Engineer: A phenylalanine on a helix sits beside an exposed strand at this site on the target, the phosphonate ABC transporter ATP-binding protein from Bacteroidota. Our starting design is a 64-residue minibinder.

Target: MTKKTVIDIEKVDIFQGNSLVLKEVDYKLQTGAFNYLIGETGSGKSSFLRSLYADVPILKGKAIVTDYDLINIKDKDIPFLRRSIGIVFQDFQLLFDRNLEENLLFVMKATGWKDKYKMADKVAELLHKTGLKNKGYKMPYQLSGGEQQRLGIARALVNDPLLILADEPTGNLDP

Starting binder: MFTIIGPDYKAYVYPDKNGIVTVKLEYGGKLYNILIFLSKGLSKEEIKERVKKYIEELLEYKKQ

Predicted complex (target, then binder):
């Protein structure tokens, strides 16, 4: 099995606005199993994640994510970077103004899908793989918390990403 | 780097200066990558205790 480096960060400073929250971060991740992010309040997890997703610029150091150099990334390439990364958010960030199918279609359209038949096939595949078969017509508020999580996973898988990150809450998940 | 051996898992733990802790977790025949963001300035023992707690909480959640 050939491993590929999907995150290669060297001497990167992470900011929240103008505030330096993590200094000279070094982090390397190979392709592999499912990846989890866990963070204590005020620890810089959200700022780190936003930097990887090109929501906040990285200004110095080395920062290669999937196959993109975040130091030199251009706006036109950001959608392709985001396509290569699937994120399952803590709060799922579902679009509550539309049904499950439309939640998946939104991501597909935002990331450059054009072929309606291929999009429909992918929606059906994703809903099936995540245990939401035949629920595409439902609104997110009609789902259990577990079903909402599975929709979030389905959405993260839309573009067959090279890197999947699960953004887990802090120790507040105590059962 | 240190290792945590649990009842049904083994974890390789790599803390850094920012309170970022990289964990490679072996569980159920699979390898998981976990990145944990902790407060800065924790002792090695404090880091081990918190990492063990978060791993076990994550695994308990996965068992459903």
């Amino acid at each position: 099995m050939t491993k590929k480096t999907v995150i290669d960060i060297e001497k990167v400073d992470i900011f929240q606005g103008n505030s330096l929250v993590l200094k000279e971060v070094d982090y390397k991740l190979q392709t592999g199993a499912f990846n989890y992010l866990i963070g204590e309040t005020g620890s810089g997890k959200s700022s780190f994640l936003r930097s990887l997703y090109a929501d906040v610029p990285i200004l110095k150091g080395k920062a290669i994510v999937t196959d993109y150099d975040l130091i030199n990334i251009k706006d036109k390439d950001i959608p392709f970077l985001r396509r290569s990364i699937g994120i399952v958010f803590q709060d799922f960030q579902l679009l509550f103004d539309r049904n499950l199918e439309e939640n998946l279609l939104f991501v597909m359209k935002a990331t450059g899908w054009k072929d309606k038949y291929k999009m429909a096939d992918k929606v059906a595949e994703l809903l099936h793989k995540t245990g939401l078969k035949n629920k595409g017509y439902k609104m997110p508020y009609q789902l259990s918390g577990g079903e909402q999580q599975r929709l979030g996973i389905a959405r993260a898988l839309v573009n067959d990403p090279l890197l999947i990150l699960a953004d887990e809450p802090t120790g507040n998940l105590d059962p | 780097m240190f290792t945590i051996i649990g009842p049904d898992y083994k974890a390789y733990v790599y803390p850094d200066k920012n309170g970022i802790v990289t964990v490679k977790l072996e569980y159920g025949g699979k390898l998981y990558n976990i990145l944990i963001f902790l407060s800065k300035g924790l002792s090695k023992e404090e880091i081990k205790e918190r990492v063990k707690k978060y791993i076990e909480e994550l695994l308990e959640y996965k068992k459903q």

How do they meet?

Analyst: Binder residues 33 to 37 form a strand that pairs with the target's backbone from F34 to E40, setting binder L35 and F37 against that phenylalanine, F48. A binder helix and the turn around residue 18 flank the pairing. All structures and outcomes here come from computation, with nothing measured. Each candidate is compared with the template, the best design so far, and replaces it only by ranking higher.

Engineer: What does L31E/L35K do to the binder?

Analyst: The predicted effect is negative. On the pairing strand, L31 only grazed the target, while L35 lay against the target's Y27 and F48. No reliable pose emerges for this candidate, so burying lysine's charge among those rings is only a possible cause.

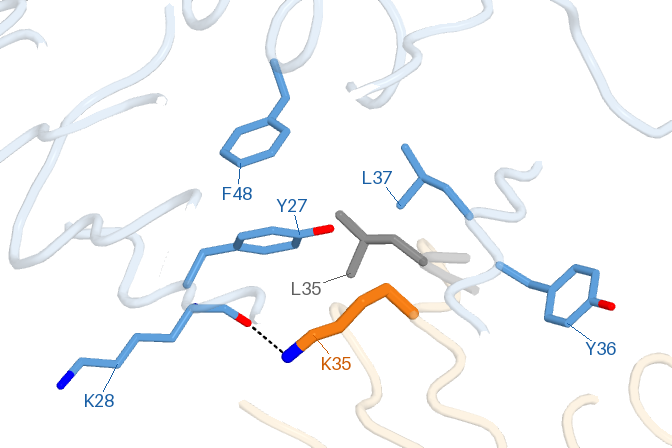
L35K near the target's Y27, L37 and F48, with the old side chain gray, the new one orange and target residues blue. Throughout, dashed lines are the polar contacts of just the one model drawn; only those that persist from model to model count as bonds in the text.

Engineer: And I20L/Y54H?

Analyst: It ranks higher and becomes the template. On a neighboring binder strand, residue 20 keeps the target's V25 but lets go of L22. On the helix, histidine preserves tyrosine's contact with the target's I38 and hydrogen bond to E40, trading T170 for L173. Binder K17 also gains a salt bridge to the target's D26. Neither substitution can take sole credit.

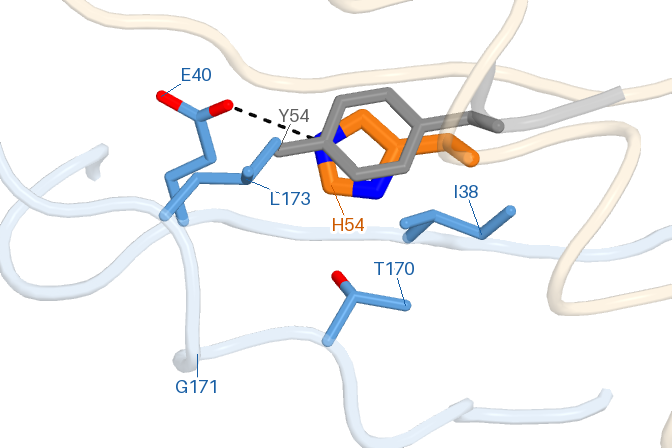
Y54H beside the target's I38, E40, T170 and L173.

Engineer: What about L35G/F37P?

Analyst: Predicted affinity decreases sharply, and the pose shifts. Glycine gives up leucine's packing against the target's Y27, L37 and F48. Proline still touches F48, but loses the backbone hydrogen bonds to the target's I38 and E40. It has no amide hydrogen to donate, and both new residues tend to destabilize strands.

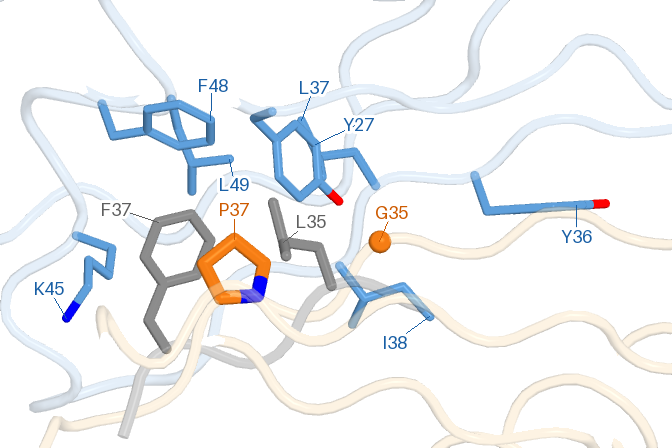
L35G/F37P with the target's Y27, L37, I38, K45 and F48.

Engineer: How does K17F/N18H fare, at the turn?

Analyst: It scores far below the template. Binder K17 and N18 hydrogen-bonded to the backbone of the target's E24 and K23, and the lysine paired with D26. The rings lose those bonds and touch only K23, suggesting this edge favors well-placed polar groups over bulk.

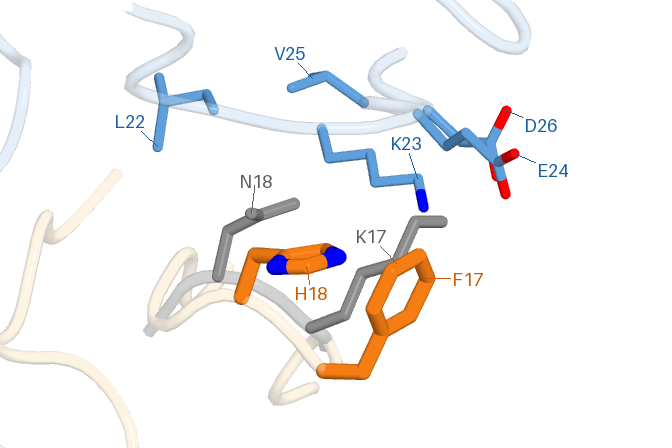
K17F/N18H along the target's L22 to D26.

Engineer: Does D16N/I36D change anything?

Analyst: It ranks lower. Asparagine removes a like charge near the target's D26, but aspartate puts a charge against the target's I38, where isoleucine sat, and binder H54 loses contact with I38. That mismatch plausibly outweighs any relief.

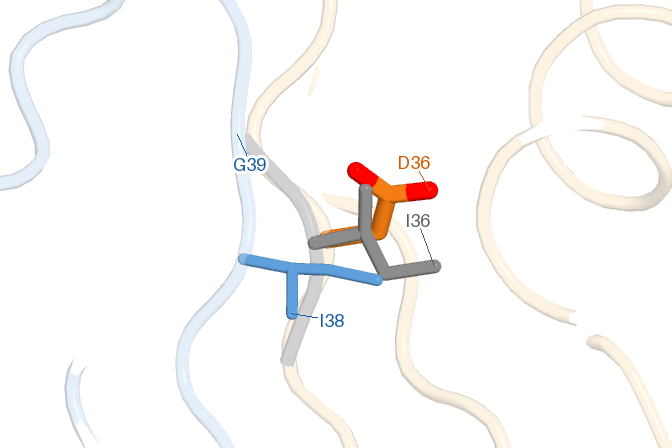
I36D next to the target's I38 and G39.

Engineer: What happens with N33I?

Analyst: The predicted effect is strongly negative. Isoleucine keeps the strand pairing and the contact with the target's L29, and adds A33, but cannot make asparagine's hydrogen bond to the target's N35. That may contribute, though the contacts hardly explain so large a drop.

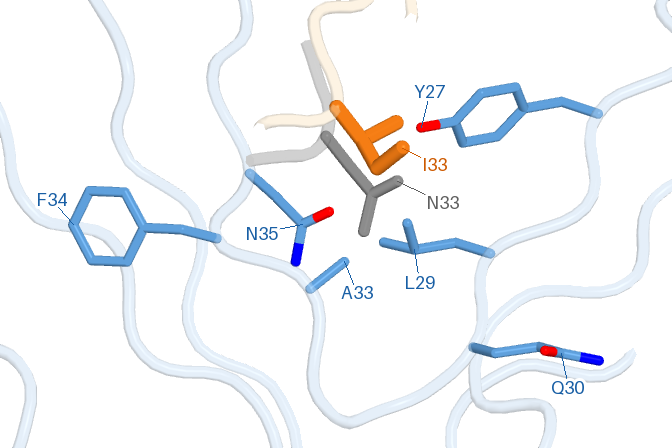
N33I among the target's L29, A33, F34 and N35.

Engineer: And L58V, on the helix?

Analyst: This is expected to be a weaker binder. Leucine reached the target's Y36 and E168, whereas valine merely brushes I38. It seems too short to span the gap.

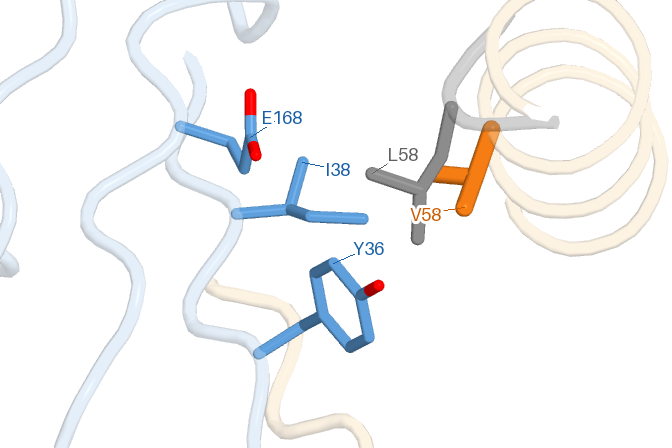
L58V facing the target's Y36, I38 and E168.

Engineer: How about I34V?

Analyst: The ranking is essentially unchanged, so the template stays. Both side chains rest on the target's Y36 and I38. Valine keeps the beta-branched shape that suits a strand, and the missing methyl appears dispensable.

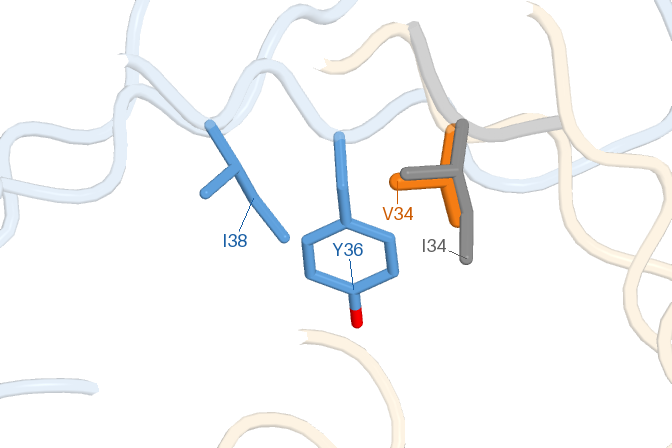
I34V against the target's Y36 and I38.

Engineer: What of I34L/L35V?

Analyst: Predicted affinity decreases steeply. Leucine at 34 retains the target's Y36 and I38, but valine at 35 holds only Y27, falling short of L37 and F48. The unfilled space is the likelier cause, though the substitutions aren't separated.

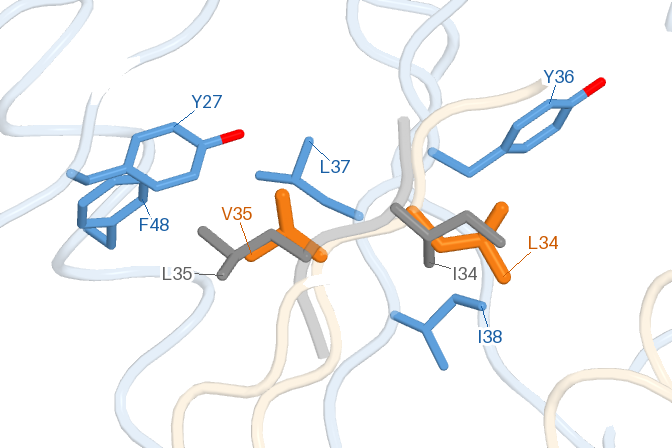
I34L/L35V with the target's Y27, Y36, L37, I38 and F48.

Engineer: Where does L38N/Y61N land?

Analyst: Below the template. Binder L38, just past the strand, leaned on the target's E40, and Y61 skimmed F92 and Q149. Neither asparagine finds a lasting partner. Binder F37 also loses its backbone bond to E40, and K17 its salt bridge, so the cost may be spread out.

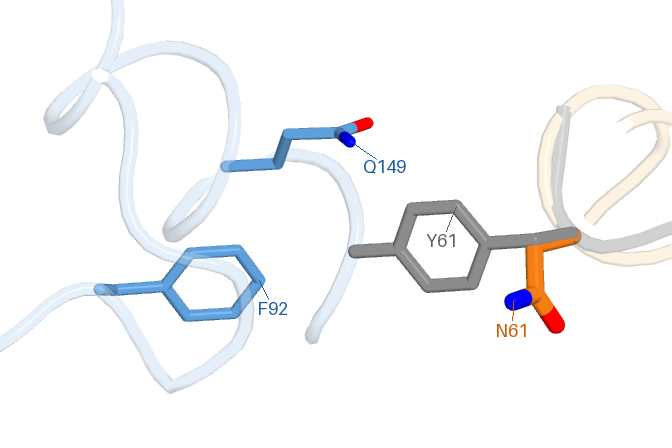
Y61N near the target's F92 and Q149.

Engineer: And L20Q/L35Y?

Analyst: It ranks much lower. Glutamine still meets the target's V25. Tyrosine keeps the target's Y27 and L37 and hydrogen-bonds to the backbone of D26, yet loses F48. A larger side chain apparently need not fill leucine's place, although the polar glutamine may share the blame.

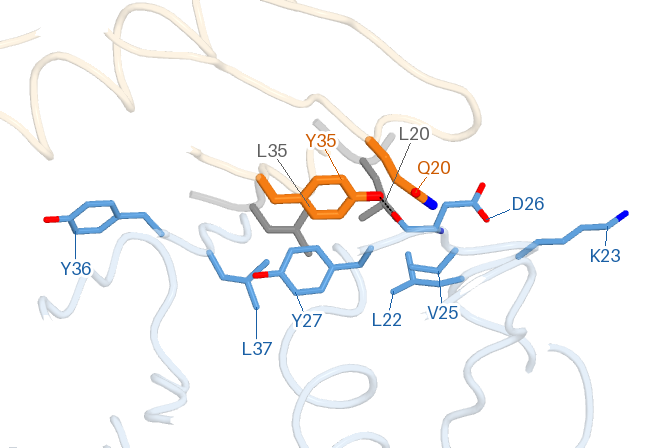
L20Q/L35Y beside the target's V25, D26, Y27 and L37.

Engineer: What does Y61R do?

Analyst: Predicted affinity increases, making this the new template. Tyrosine made only glancing contact with the target's F92 and Q149, while arginine forms a salt bridge with the target's E168. A long, positive side chain seems well suited to reaching that acid from the helix.

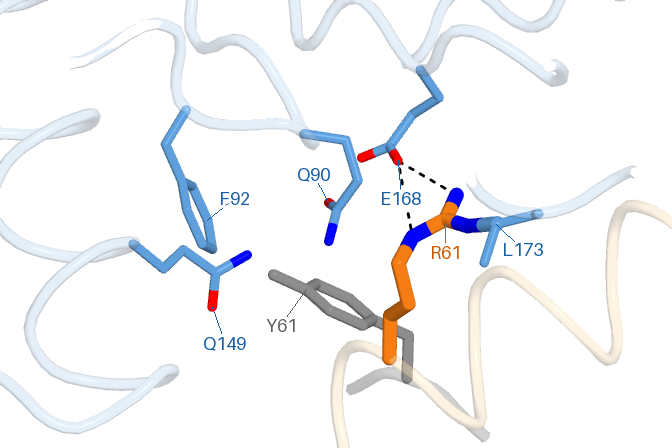
Y61R with the target's F92, Q149 and E168.

Engineer: How does L20M/L58F compare?

Analyst: It scores above the template and replaces it. Methionine sits on the target's V25 as leucine did. Phenylalanine keeps the target's Y36 and E168 and adds I38, so fuller packing is a plausible, unisolated explanation. Binder S39 gains hydrogen bonds to the target's E40. Binder N33 loses its bond to the target's N35, so that bond alone seems inessential.

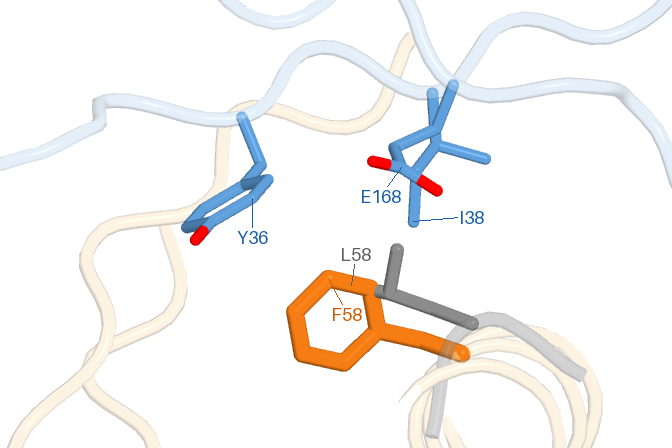
L58F against the target's Y36, I38 and E168.

Engineer: What about R61E?

Analyst: The predicted effect is negative. Arginine paired with the target's E168 and lay against P169. Glutamate loses both and brings a like charge near E168, supporting the inference that charge matters here.

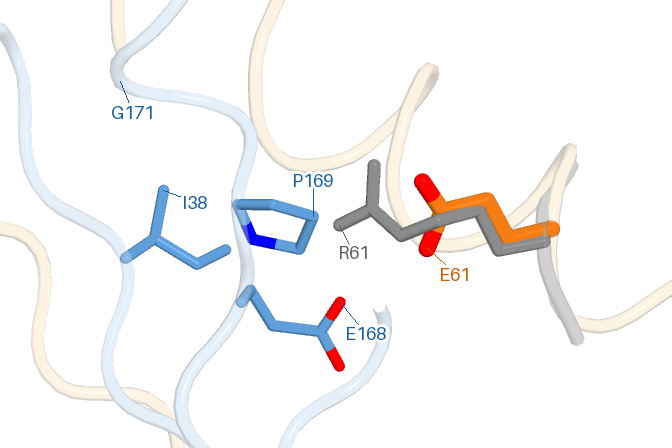
R61E near the target's E168 and P169.

Engineer: And D16L/S39D?

Analyst: It scores about level, leaving the template in place. Leucine at 16 only brushes the target's D26 and Y27. In the binder's loop, aspartate keeps serine's backbone bond to the target's E40 but swaps the side-chain bond for a like charge. The contacts don't reveal why that is tolerated.

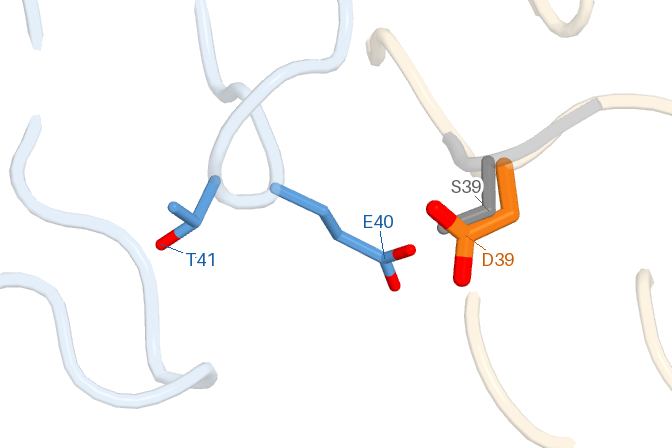
S39D beside the target's E40 and T41.

Engineer: What comes of K53R/L59V?

Analyst: Predicted affinity holds roughly steady, and neither substitution is kept. These helix positions have no persistent target contact before or after, which probably explains the indifference.

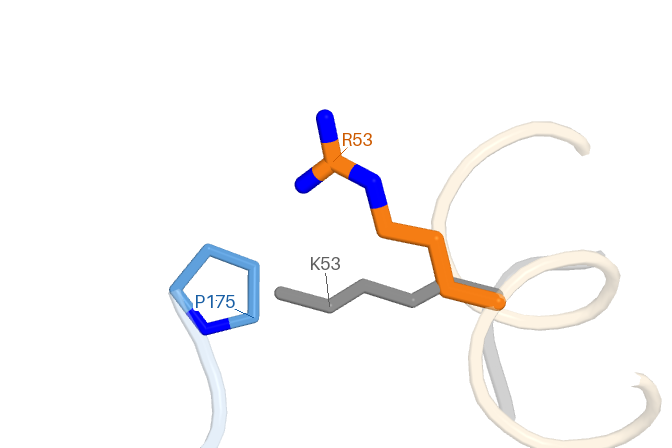
K53R with the target's P175.

Engineer: How about R50N?

Analyst: We expect a weaker binder. From the helix, arginine lay along the target's E40 and formed a salt bridge with it. The short, neutral asparagine scarcely reaches it, and binder L38 and S39 also lose contacts there. Arginine may help organize this corner.

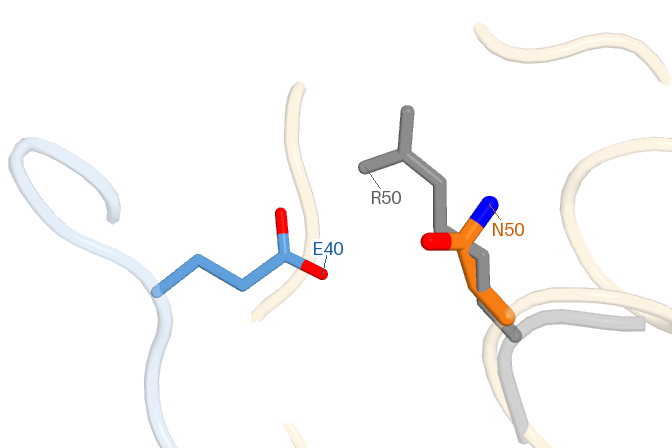
R50N facing the target's E40.

Engineer: And F58I?

Analyst: It ranks far lower. Isoleucine still touches the target's Y36 and I38 but misses E168, as valine did. Binder K17's salt bridge and S39's hydrogen bonds go too. Beta-branched residues seem to lack the reach needed here, and they also suit helices less well.

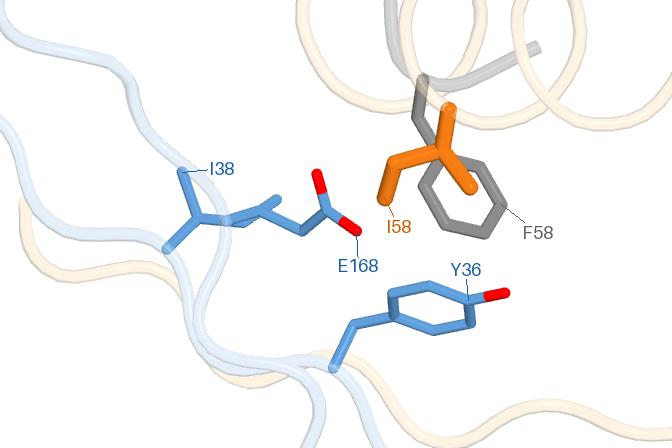
F58I with the target's Y36, I38 and E168.

Engineer: What is predicted for I34Y/L35K?

Analyst: A strongly negative effect. Tyrosine keeps the target's Y36 and I38, though binder F58 loses I38, perhaps through crowding. Lysine touches the target's Y27 and L37 but loses F48, bringing a charge to a nonpolar patch. Either substitution could contribute.

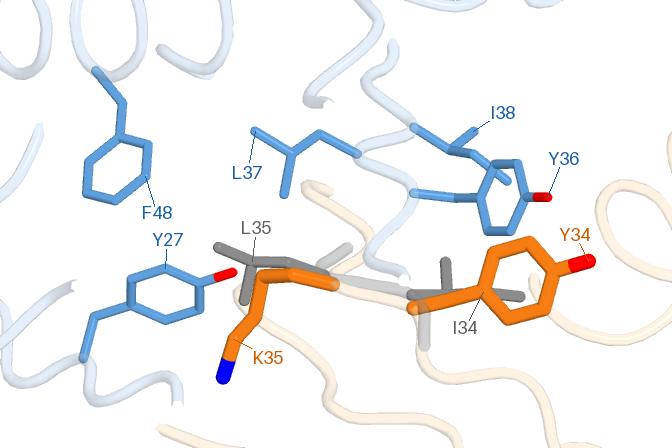
I34Y/L35K among the target's Y27, Y36, L37, I38 and F48.

Engineer: Which design is best overall?

Analyst: The template carrying I20M/Y54H/L58F/Y61R relative to the start. It ranks far higher than the starting design, and its predicted interface is confident.

Final binder: MFTIIGPDYKAYVYPDKNGMVTVKLEYGGKLYNILIFLSKGLSKEEIKERVKKHIEEFLERKKQ

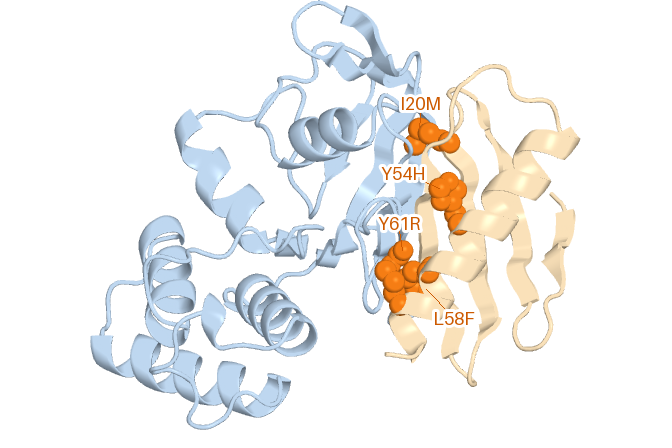
The final complex, with the target pale blue, the binder pale orange and side chains that differ from the start as orange spheres.

Engineer: So what does this target want from a binder?

Analyst: The predictions favor an intact strand paired with the target's Y36 to E40, with binder L35 and F37 covering the target's F48. Every candidate replacing L35 ranks lower, though each carries another substitution. Along that strand they favor asparagine at 33, isoleucine or valine at 34, and a nonpolar residue at 36.

On the binder's helix, they favor phenylalanine at 58 across the target's Y36, I38 and E168, and arginines at 50 and 61 to pair with the target's E40 and E168. Histidine at 54 fits as a hydrogen-bond partner for E40. Around the turn, they favor polar K17 and N18, with leucine or methionine at 20 against the target's V25.

They argue against glycine, proline or buried charge in the pairing strand, rings at 17 and 18 together, beta-branched residues at 58, and an acid facing the target's E168.